The target is an antibiotic biosynthesis monooxygenase from Vibrio: MIAREWKATCPKHYAEGFIAYLYETGIKDTSSTVGFVGAQILNRDLGDEVEITLLSYWQDLDCIKAFAGEDIGVAKLYPEDDKYHLNPDRHVNHYEVRENMWL

The starting binder is an antibody Fv: VH: QVQLQQSGSELVRPGASVKLSCKASGYTFTSHDMHWVKQRPGQGLEWIGTIITSNGKAYYDEKFKNKATLTVDTSSSTAFMQLSSLTSEDSAVYFCTREFFSLELPFALDYWGQGTLVTVSA VL: QAVVTQESALTTSPGETVTLTCRSSTGAVTKEHYANWVQEKPDHFFTGLIGDTNKRIPGVPARFSGSLIGHKAALTITGAQTEDESVYFCALLYGRHWVFGGGTKLTVL

Computed backbone of the complex, before any changes:
């Protein structure tokens, strides 16, 4: 199982709205994709801005290539991102999930 | 109650600069962005740009990126627009408007200033 | 560059229902354009009426409603009043840029 990590910052007053948008477009729309396992949206308060992290979980790298294209390390950005004045990381990290414990 | 109070009318010469102000009251200034709009006589509205009031970053329509400069002073809850290299095409009424943002009502141009008339004449 | 188009003028009578429309040159108007409707009363008195397509701004009379009709944004005034004689602008959000329509002059006779 592979974790795909994407990060962005946005102005604090947009954060709640962008999180709702990201859930609808970044998670719900991709949830039917073959190999998708699950996702989390995390946030961290930076003062005037909020850091937002989308963690998505996939069966393997080939499933991610089918979703994101051959260069999986490059973020997919959407026109709505500009409405929230998003400062996205254009690089996406991938991690092998070694241990997975949920209650 | 929300109010946007704009500075008084300006009579200026071609080639000069002018700085317009928009003082906000009745809300947390840094929680909503400020937009600027141009209206020429007998014409519609042109969006000039926005400034993110919390961090001072501004974005402009392509037509205005070399004409307008947007700034804020958060200590006085005031937004500013400087117009440079004035020509007769810059003669217009200029408005500030608040873009209200919440999850329930995103991106609403709800309150407008009274406008500032700029007249550019020889 | 997107162009937003409105009727230049409409005439109605007190008590009638009238609908103003707002078209985008880029295709259908959708909820992702966050259509706004703004009223200009005499002497440059602007006030927001509708945001996010169909959401009435607090304090706006219930006779004003927003919708999407036939790939356009629409403002409907149900039971028009003489005080509704105004110019109405729509605005559509493209990325971080607003684009305004040319405005519709509504006459109430």
């Amino acid at each position: 199982m592979i974790a795909r990590e994407w990060k962005a910052t946005c102005p604090k007053h947009y954060a709640e709205g962008f999180i709702a948008y990201l859930y609808e477009t970044g998670i719900k729309d991709t949830s039917s994709t073959v190999g998708f396992v699950g996702a989390q949206i995390l946030n961290r308060d930076l003062g005037d801005e909020v850091e937002i992290t989308l963690l998505s979980y996939w069966q393997d790298l080939d499933c991610i290539k089918a979703f994101a294209g051959e260069d999986i390390g490059v973020a997919k950005l959407y026109p709505e991102d500009d409405k929230y004045h998003l400062n996205p990381d254009r690089h996406v990290n991938h991690y092998e999930v070694r241990e997975n414990m949920w209650l | 109650q929300v109010q946007l109070q704009q500075s008084g009318s300006e009579l200026v010469r071609p080639g000069a600069s002018v700085k317009l102000s928009c003082k906000a009251s009745g809300y947390t200034f840094t929680s909503h962005d400020m937009h600027w709009v141009k209206q020429r006589p007998g014409q519609g509205l042109e969006w000039i740009g926005t400034i993110i009031t919390s961090n001072g970053k501004a974005y402009y329509d392509e037509k205005f990126k070399n004409k307008a400069t947007l700034t804020v002073d958060t200590s006085s809850s005031t937004a500013f627009m400087q117009l440079s290299s004035l020509t007769s095409e810059d003669s217009a009424v200029y408005f500030c408007t608040r873009e209200f943002f919440s999850l329930e009502l995103p991106f609403a141009l709800d309150y407008w200033g009274q406008g500032t008339l700029v007249t550019v004449s020889a | 560059q997107a162009v937003v188009t409105q009727e230049s003028a409409l005439t109605t009578s007190p008590g009638e229902t009238v609908t103003l429309t707002c078209r985008s040159s880029t295709g259908a108007v959708t909820k992702e354009h966050y259509a706004n409707w703004v009223q200009e009363k005499p002497d440059h008195f602007f006030t927001g009426l509708i945001g996010d397509t169909n959401k009435r701004i607090p304090g706006v009379p219930a006779r004003f409603s927003g919708s999407l009709i036939g790939h356009k944004a629409a403002l409907t005034i149900t039971g028009a009043q003489t005080e509704d004689e105004s110019v109405y602008f729509c605005a559509l959000l493209y990325g971080r840029h607003w684009v305004f329509g040319g405005g519709t002059k509504l006459t109430v006779l």

The site on the target has two main parts. One runs from P11 on a strand into a helix carrying H13, Y14, E16 and G17. The other is a charge-rich stretch in which helical D82, K83 and Y84 lie between the loop residues E80 and H85.

All structures and binding changes here reflect a prediction model's assessment of each interface, not measurements. Each mutant is compared with the parent, meaning the best design so far. Binder residues are labelled heavy-chain or light-chain and numbered sequentially along each chain, rather than by an antibody scheme.

## Light-chain G95E

The light-chain swap G95E, in CDR-L3, is predicted to be deleterious. The parent's glycine only grazes target P79, D82 and K83, and the mutant cannot be placed reliably on the target. Glutamate adds bulk and a negative charge near target D82, and either could be unwelcome.

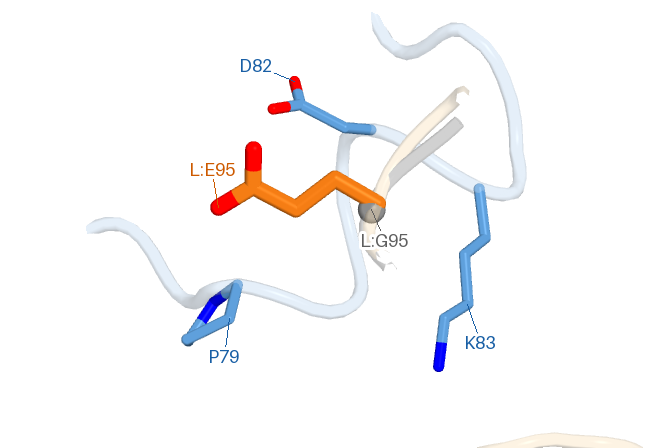
Light-chain G95E beside target P79, D82 and K83, with the old side chain in gray, the new one in orange and target residues in blue. The close-ups each come from a single predicted structure, whose polar contacts are dashed; some don't hold up in repeat predictions, and the text doesn't count them.

## Light-chain G95Y

With light-chain G95Y, the mutant scores far below the parent. Again, no dependable pose emerges. Tyrosine is uncharged, so repulsion cannot explain both results. More likely, space beside target P79, D82 and K83 is tight, or the loop needs a backbone shape that glycine adopts easily.

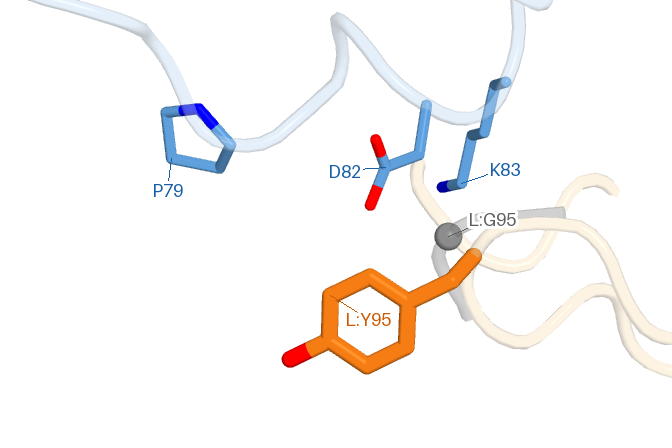
Light-chain G95Y with target P79, D82 and K83.

## Heavy-chain S31D

In CDR-H1, heavy-chain S31D is predicted to be neutral. Serine and aspartate both just brush target H13, so the new charge seems to find no useful partner. The parent stays as it is.

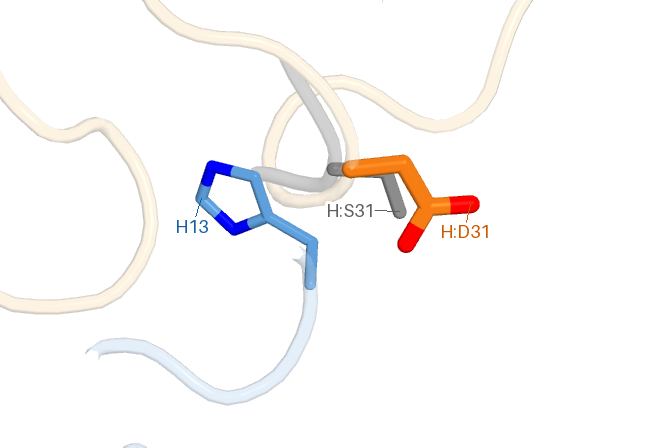
Heavy-chain S31D next to target H13.

## Light-chain R96D

Light-chain R96D, in CDR-L3, is predicted to be highly damaging. The arginine rests against target D82 and H85, forming a salt bridge with the first and a hydrogen bond with the second. The mutant has no trustworthy pose, but a short acidic side chain would presumably give up these bonds and repel target D82.

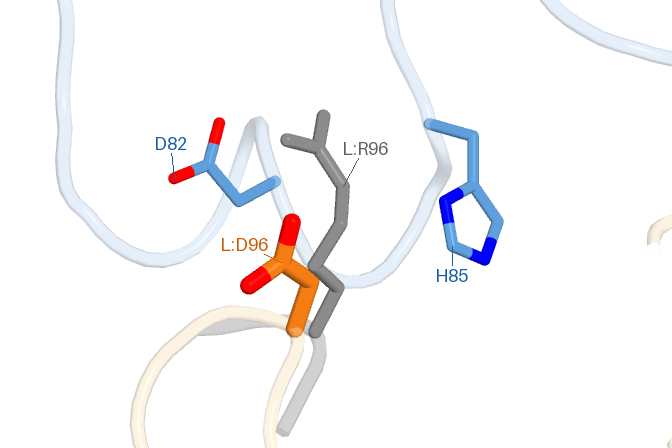
Light-chain R96D laid onto the parent's pose, with target D82 and H85.

## Light-chain E32D

The CDR-L1 swap light-chain E32D is predicted to be tolerated, with no real gain, and is not kept. Glutamate makes a backbone hydrogen bond with target K83 but sits near the like charge of target E80. Aspartate only skims target K83. Losing a favorable contact and an unfavorable one together may roughly cancel out.

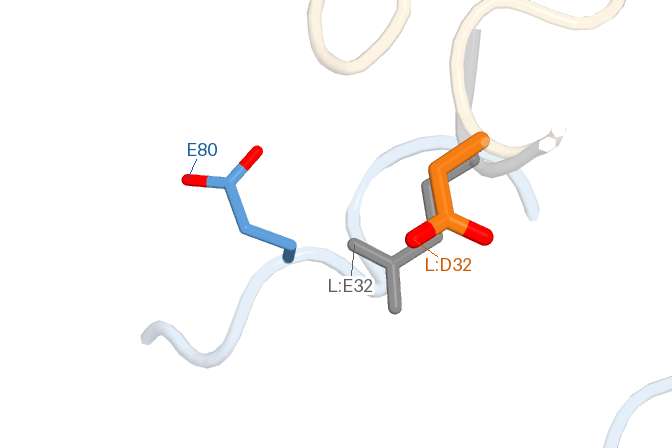
Light-chain E32D near target E80.

## Light-chain L93Y

Light-chain L93Y, in CDR-L3, is predicted to impair binding severely. Leucine lies against target K83, whose long hydrocarbon stem makes lysine a reasonable nonpolar partner. The mutant's placement is uncertain, so crowding by the larger, rigid ring is only a plausible explanation.

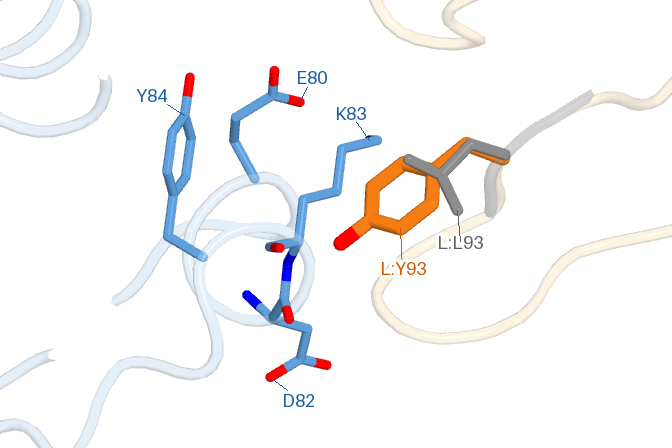
Light-chain L93Y overlaid on the parent's pose, with target E80, D82, K83 and Y84.

## Heavy-chain F101G

The heavy-chain F101G mutant, altered in CDR-H3, scores far below the parent. Phenylalanine contacts target Y14, G17 and Y84, linking both parts of the site, and without it no convincing complex is modelled. Glycine probably leaves a nonpolar gap and may also loosen the loop.

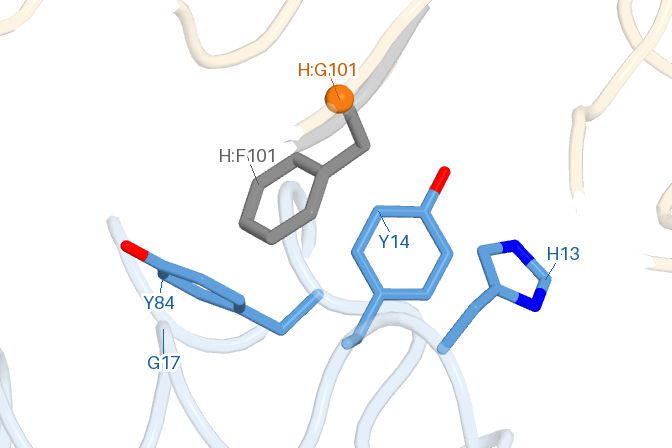
Heavy-chain F101G placed on the parent's pose, with target H13, Y14, G17 and Y84.

## Heavy-chain I52Y

In CDR-H2, heavy-chain I52Y is predicted to be strongly deleterious. Isoleucine nestles against target P11 and H85, whereas the tyrosine mutant has no reliable pose. As at light-chain position 93, an aromatic ring may not fit where a compact aliphatic group does.

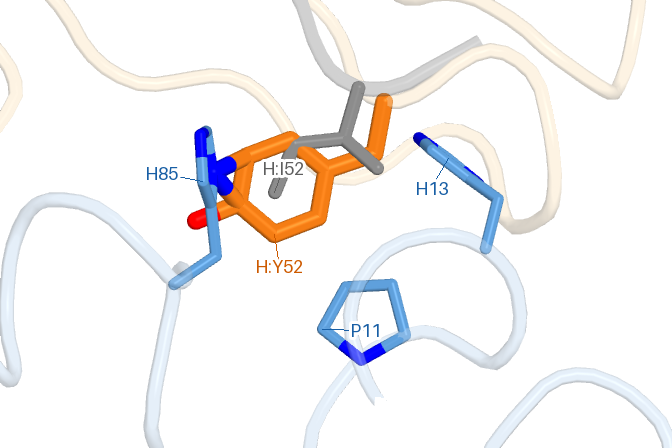
Heavy-chain I52Y with target P11, H13 and H85.

## Heavy-chain S31N

Heavy-chain S31N scores about level with the parent and is not adopted. Asparagine, like serine and aspartate, makes only glancing contact with target H13. Three small polar residues behaving alike suggest that this position contributes little.

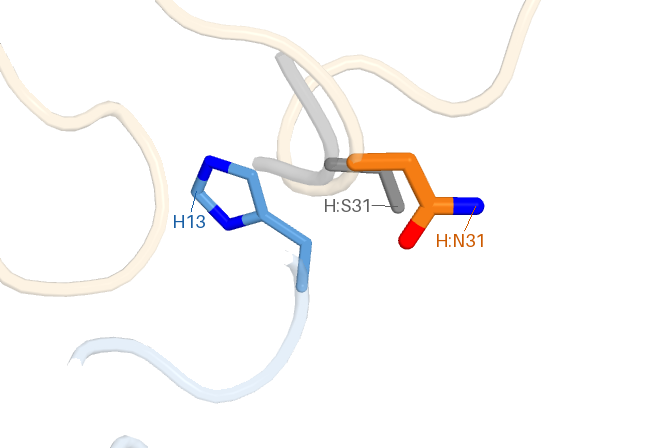
Heavy-chain S31N next to target H13.

## Heavy-chain F107G

Heavy-chain F107G, in CDR-H3, is predicted to be very damaging. The parent's ring presses against target Y14, K83 and Y84, and the mutant cannot be positioned with confidence. Glycine has no side chain to cover these aromatic rings or the lysine stem, so lost packing is the likely cause.

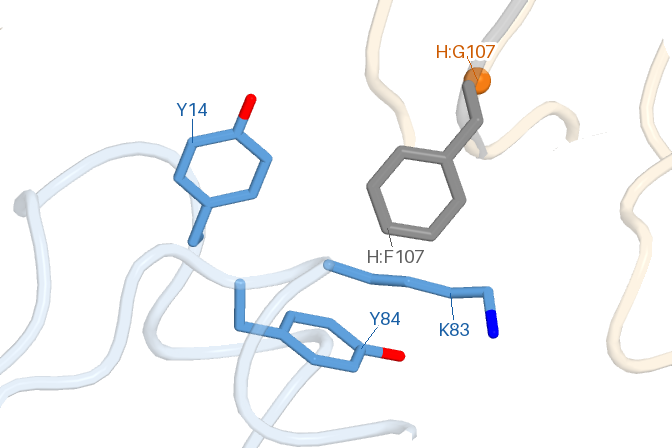
Heavy-chain F107G laid onto the parent's pose, with target Y14, K83 and Y84.

## Light-chain Y34D

Light-chain Y34D, in CDR-L1, is predicted to be beneficial, and this mutant becomes the parent. Tyrosine hydrogen-bonds to target E80 and leans on target E80 and K83. Aspartate trades these contacts for a salt bridge with the lysine. Elsewhere, light-chain E32 now packs against target E80, while heavy-chain F107 loses its packing with target Y14. The new charge pair appears to outweigh what is given up.

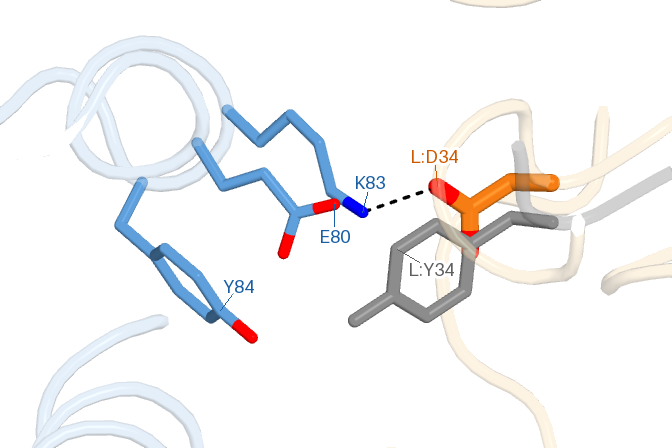
Light-chain Y34D with target E80, K83 and Y84.

## Heavy-chain E99L

The CDR-H3 swap heavy-chain E99L is predicted to improve binding and is carried forward. Glutamate hydrogen-bonds to target Y14, which leucine hardly reaches. Heavy-chain F107 regains its packing with that tyrosine, though light-chain E32 loses its backbone hydrogen bond with target K83. One reading is that shielding a charge from water here costs more than its hydrogen bond repays, so leucine better suits the aromatic surroundings.

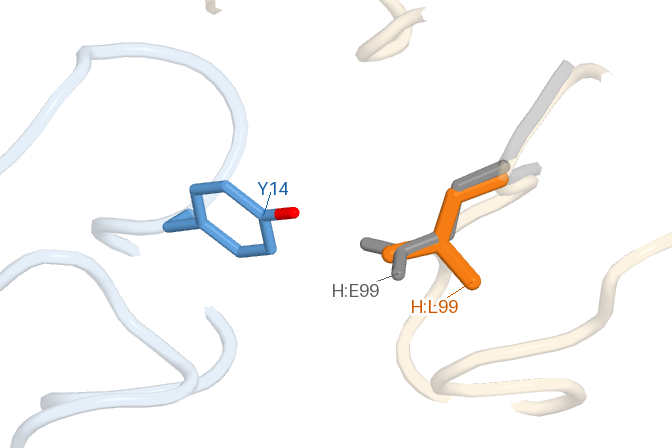
Heavy-chain E99L beside target Y14.

## Heavy-chain P106K

Heavy-chain P106K, also in CDR-H3, is predicted to be advantageous and joins the parent. Neither proline nor lysine touches the target consistently, so direct contacts do not explain the gain. The backbone hydrogen bond between light-chain E32 and target K83 returns. Replacing proline may let the loop settle differently, or the positive charge may complement the site's acidic residues from a distance.

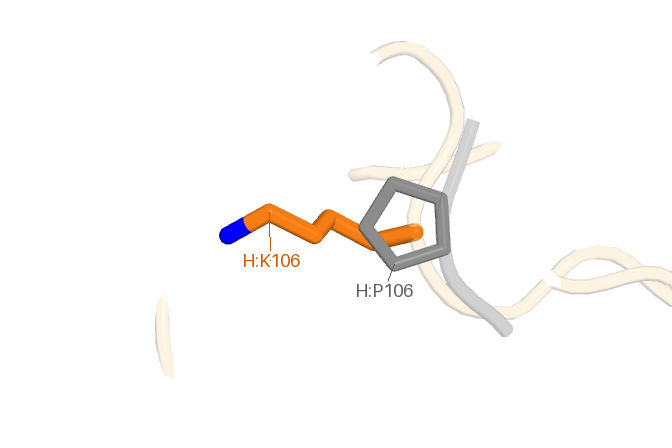
Heavy-chain P106K, with no target residue close enough to be drawn.

## Light-chain G95A

Light-chain G95A scores below the updated parent and is dropped. Glycine and alanine both lightly touch target D82 and K83, so the contacts reveal no cause. Since even a methyl group is disfavored, as glutamate and tyrosine are in the starting design, the loop may depend on glycine's backbone freedom.

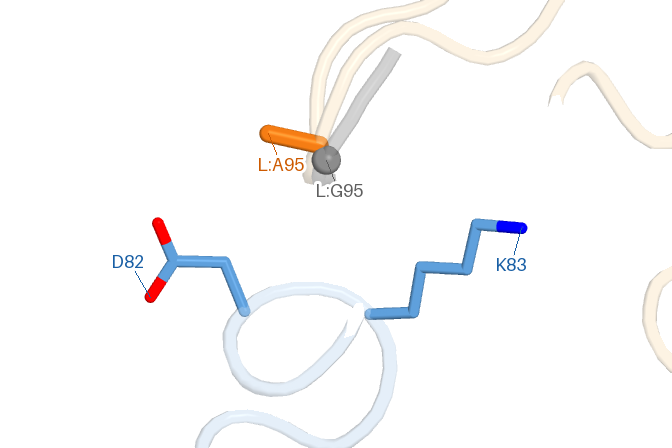
Light-chain G95A with target D82 and K83.

## Heavy-chain F107Y

Heavy-chain F107Y is predicted to impair binding sharply. Tyrosine still lies against target Y14 and K83 and adds a hydrogen bond to the lysine's backbone, but the packing with target Y84 disappears. Heavy-chain D33 also loses a hydrogen bond that it makes to target H85 in the current parent. Accommodating the hydroxyl may shift the ring and its neighbors, at a cost the new bond cannot cover.

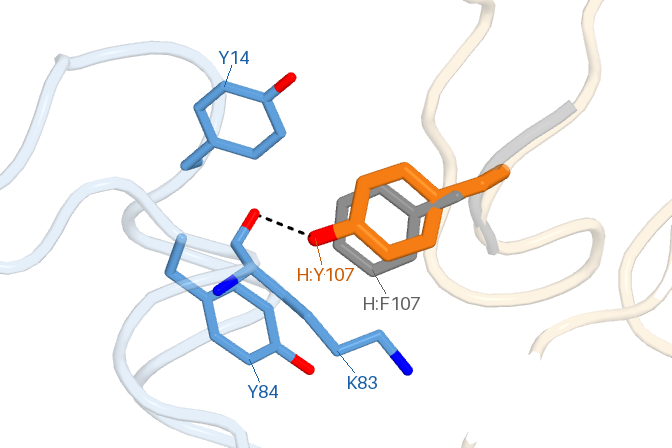
Heavy-chain F107Y with target Y14, K83 and Y84.

## Light-chain R96D on the current parent

Repeated in this background, light-chain R96D is again predicted to be deleterious, though less severely. This time there is a pose to inspect. Aspartate still touches target D82, but the salt bridge is gone, along with arginine's packing and hydrogen bond to target H85. Heavy-chain D33 loses its bond to that histidine too. Both results suggest that this spot suits a long, positive side chain.

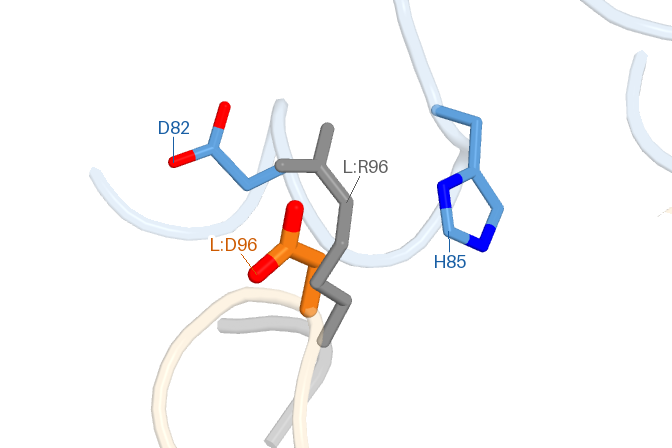
Light-chain R96D with target D82 and H85.

## The resulting design

The best design overall combines light-chain Y34D with heavy-chain E99L and P106K: VH: QVQLQQSGSELVRPGASVKLSCKASGYTFTSHDMHWVKQRPGQGLEWIGTIITSNGKAYYDEKFKNKATLTVDTSSSTAFMQLSSLTSEDSAVYFCTRLFFSLELKFALDYWGQGTLVTVSA VL: QAVVTQESALTTSPGETVTLTCRSSTGAVTKEHDANWVQEKPDHFFTGLIGDTNKRIPGVPARFSGSLIGHKAALTITGAQTEDESVYFCALLYGRHWVFGGGTKLTVL

It scores far above the starting design, although its predicted interface is only moderately confident.

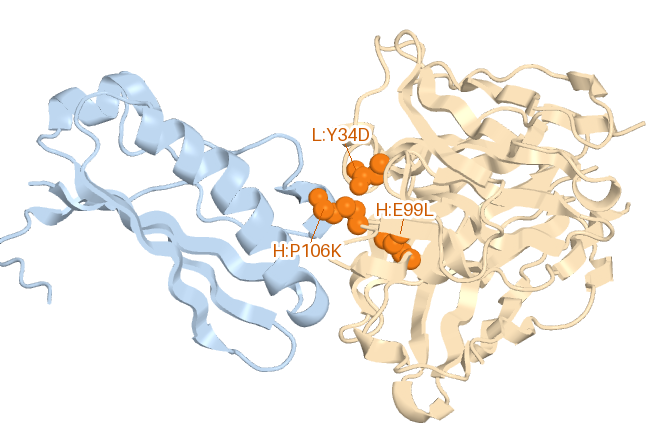
The whole final complex, with the target in pale blue, the binder in pale orange and side chains that differ from the start as orange spheres.

## What this target wants

The predictions favor a nonpolar center, with phenylalanines at heavy-chain 101 and 107 against target Y14 and Y84. Beside them, they prefer aliphatic residues to tyrosine: heavy-chain I52 against target P11 and H85, and light-chain L93 against target K83. They also favor matched charges, with light-chain R96 facing target D82 and light-chain D34 facing target K83. Heavy-chain D33 hydrogen-bonds to target H13, Y14 and H85 in the final model, but no mutant tests its importance.

Residues with little direct contact count too. The predictions prefer leucine to glutamate at heavy-chain 99, lysine to proline at heavy-chain 106, and glycine to every replacement tried at light-chain 95. Heavy-chain 31 and light-chain 32 tolerate the modest polar swaps tried. The changes to avoid, on these predictions, are removing either central ring, introducing tyrosine at heavy-chain 52 or 107 or light-chain 93, adding a side chain at light-chain 95, and reversing the charge at light-chain 96.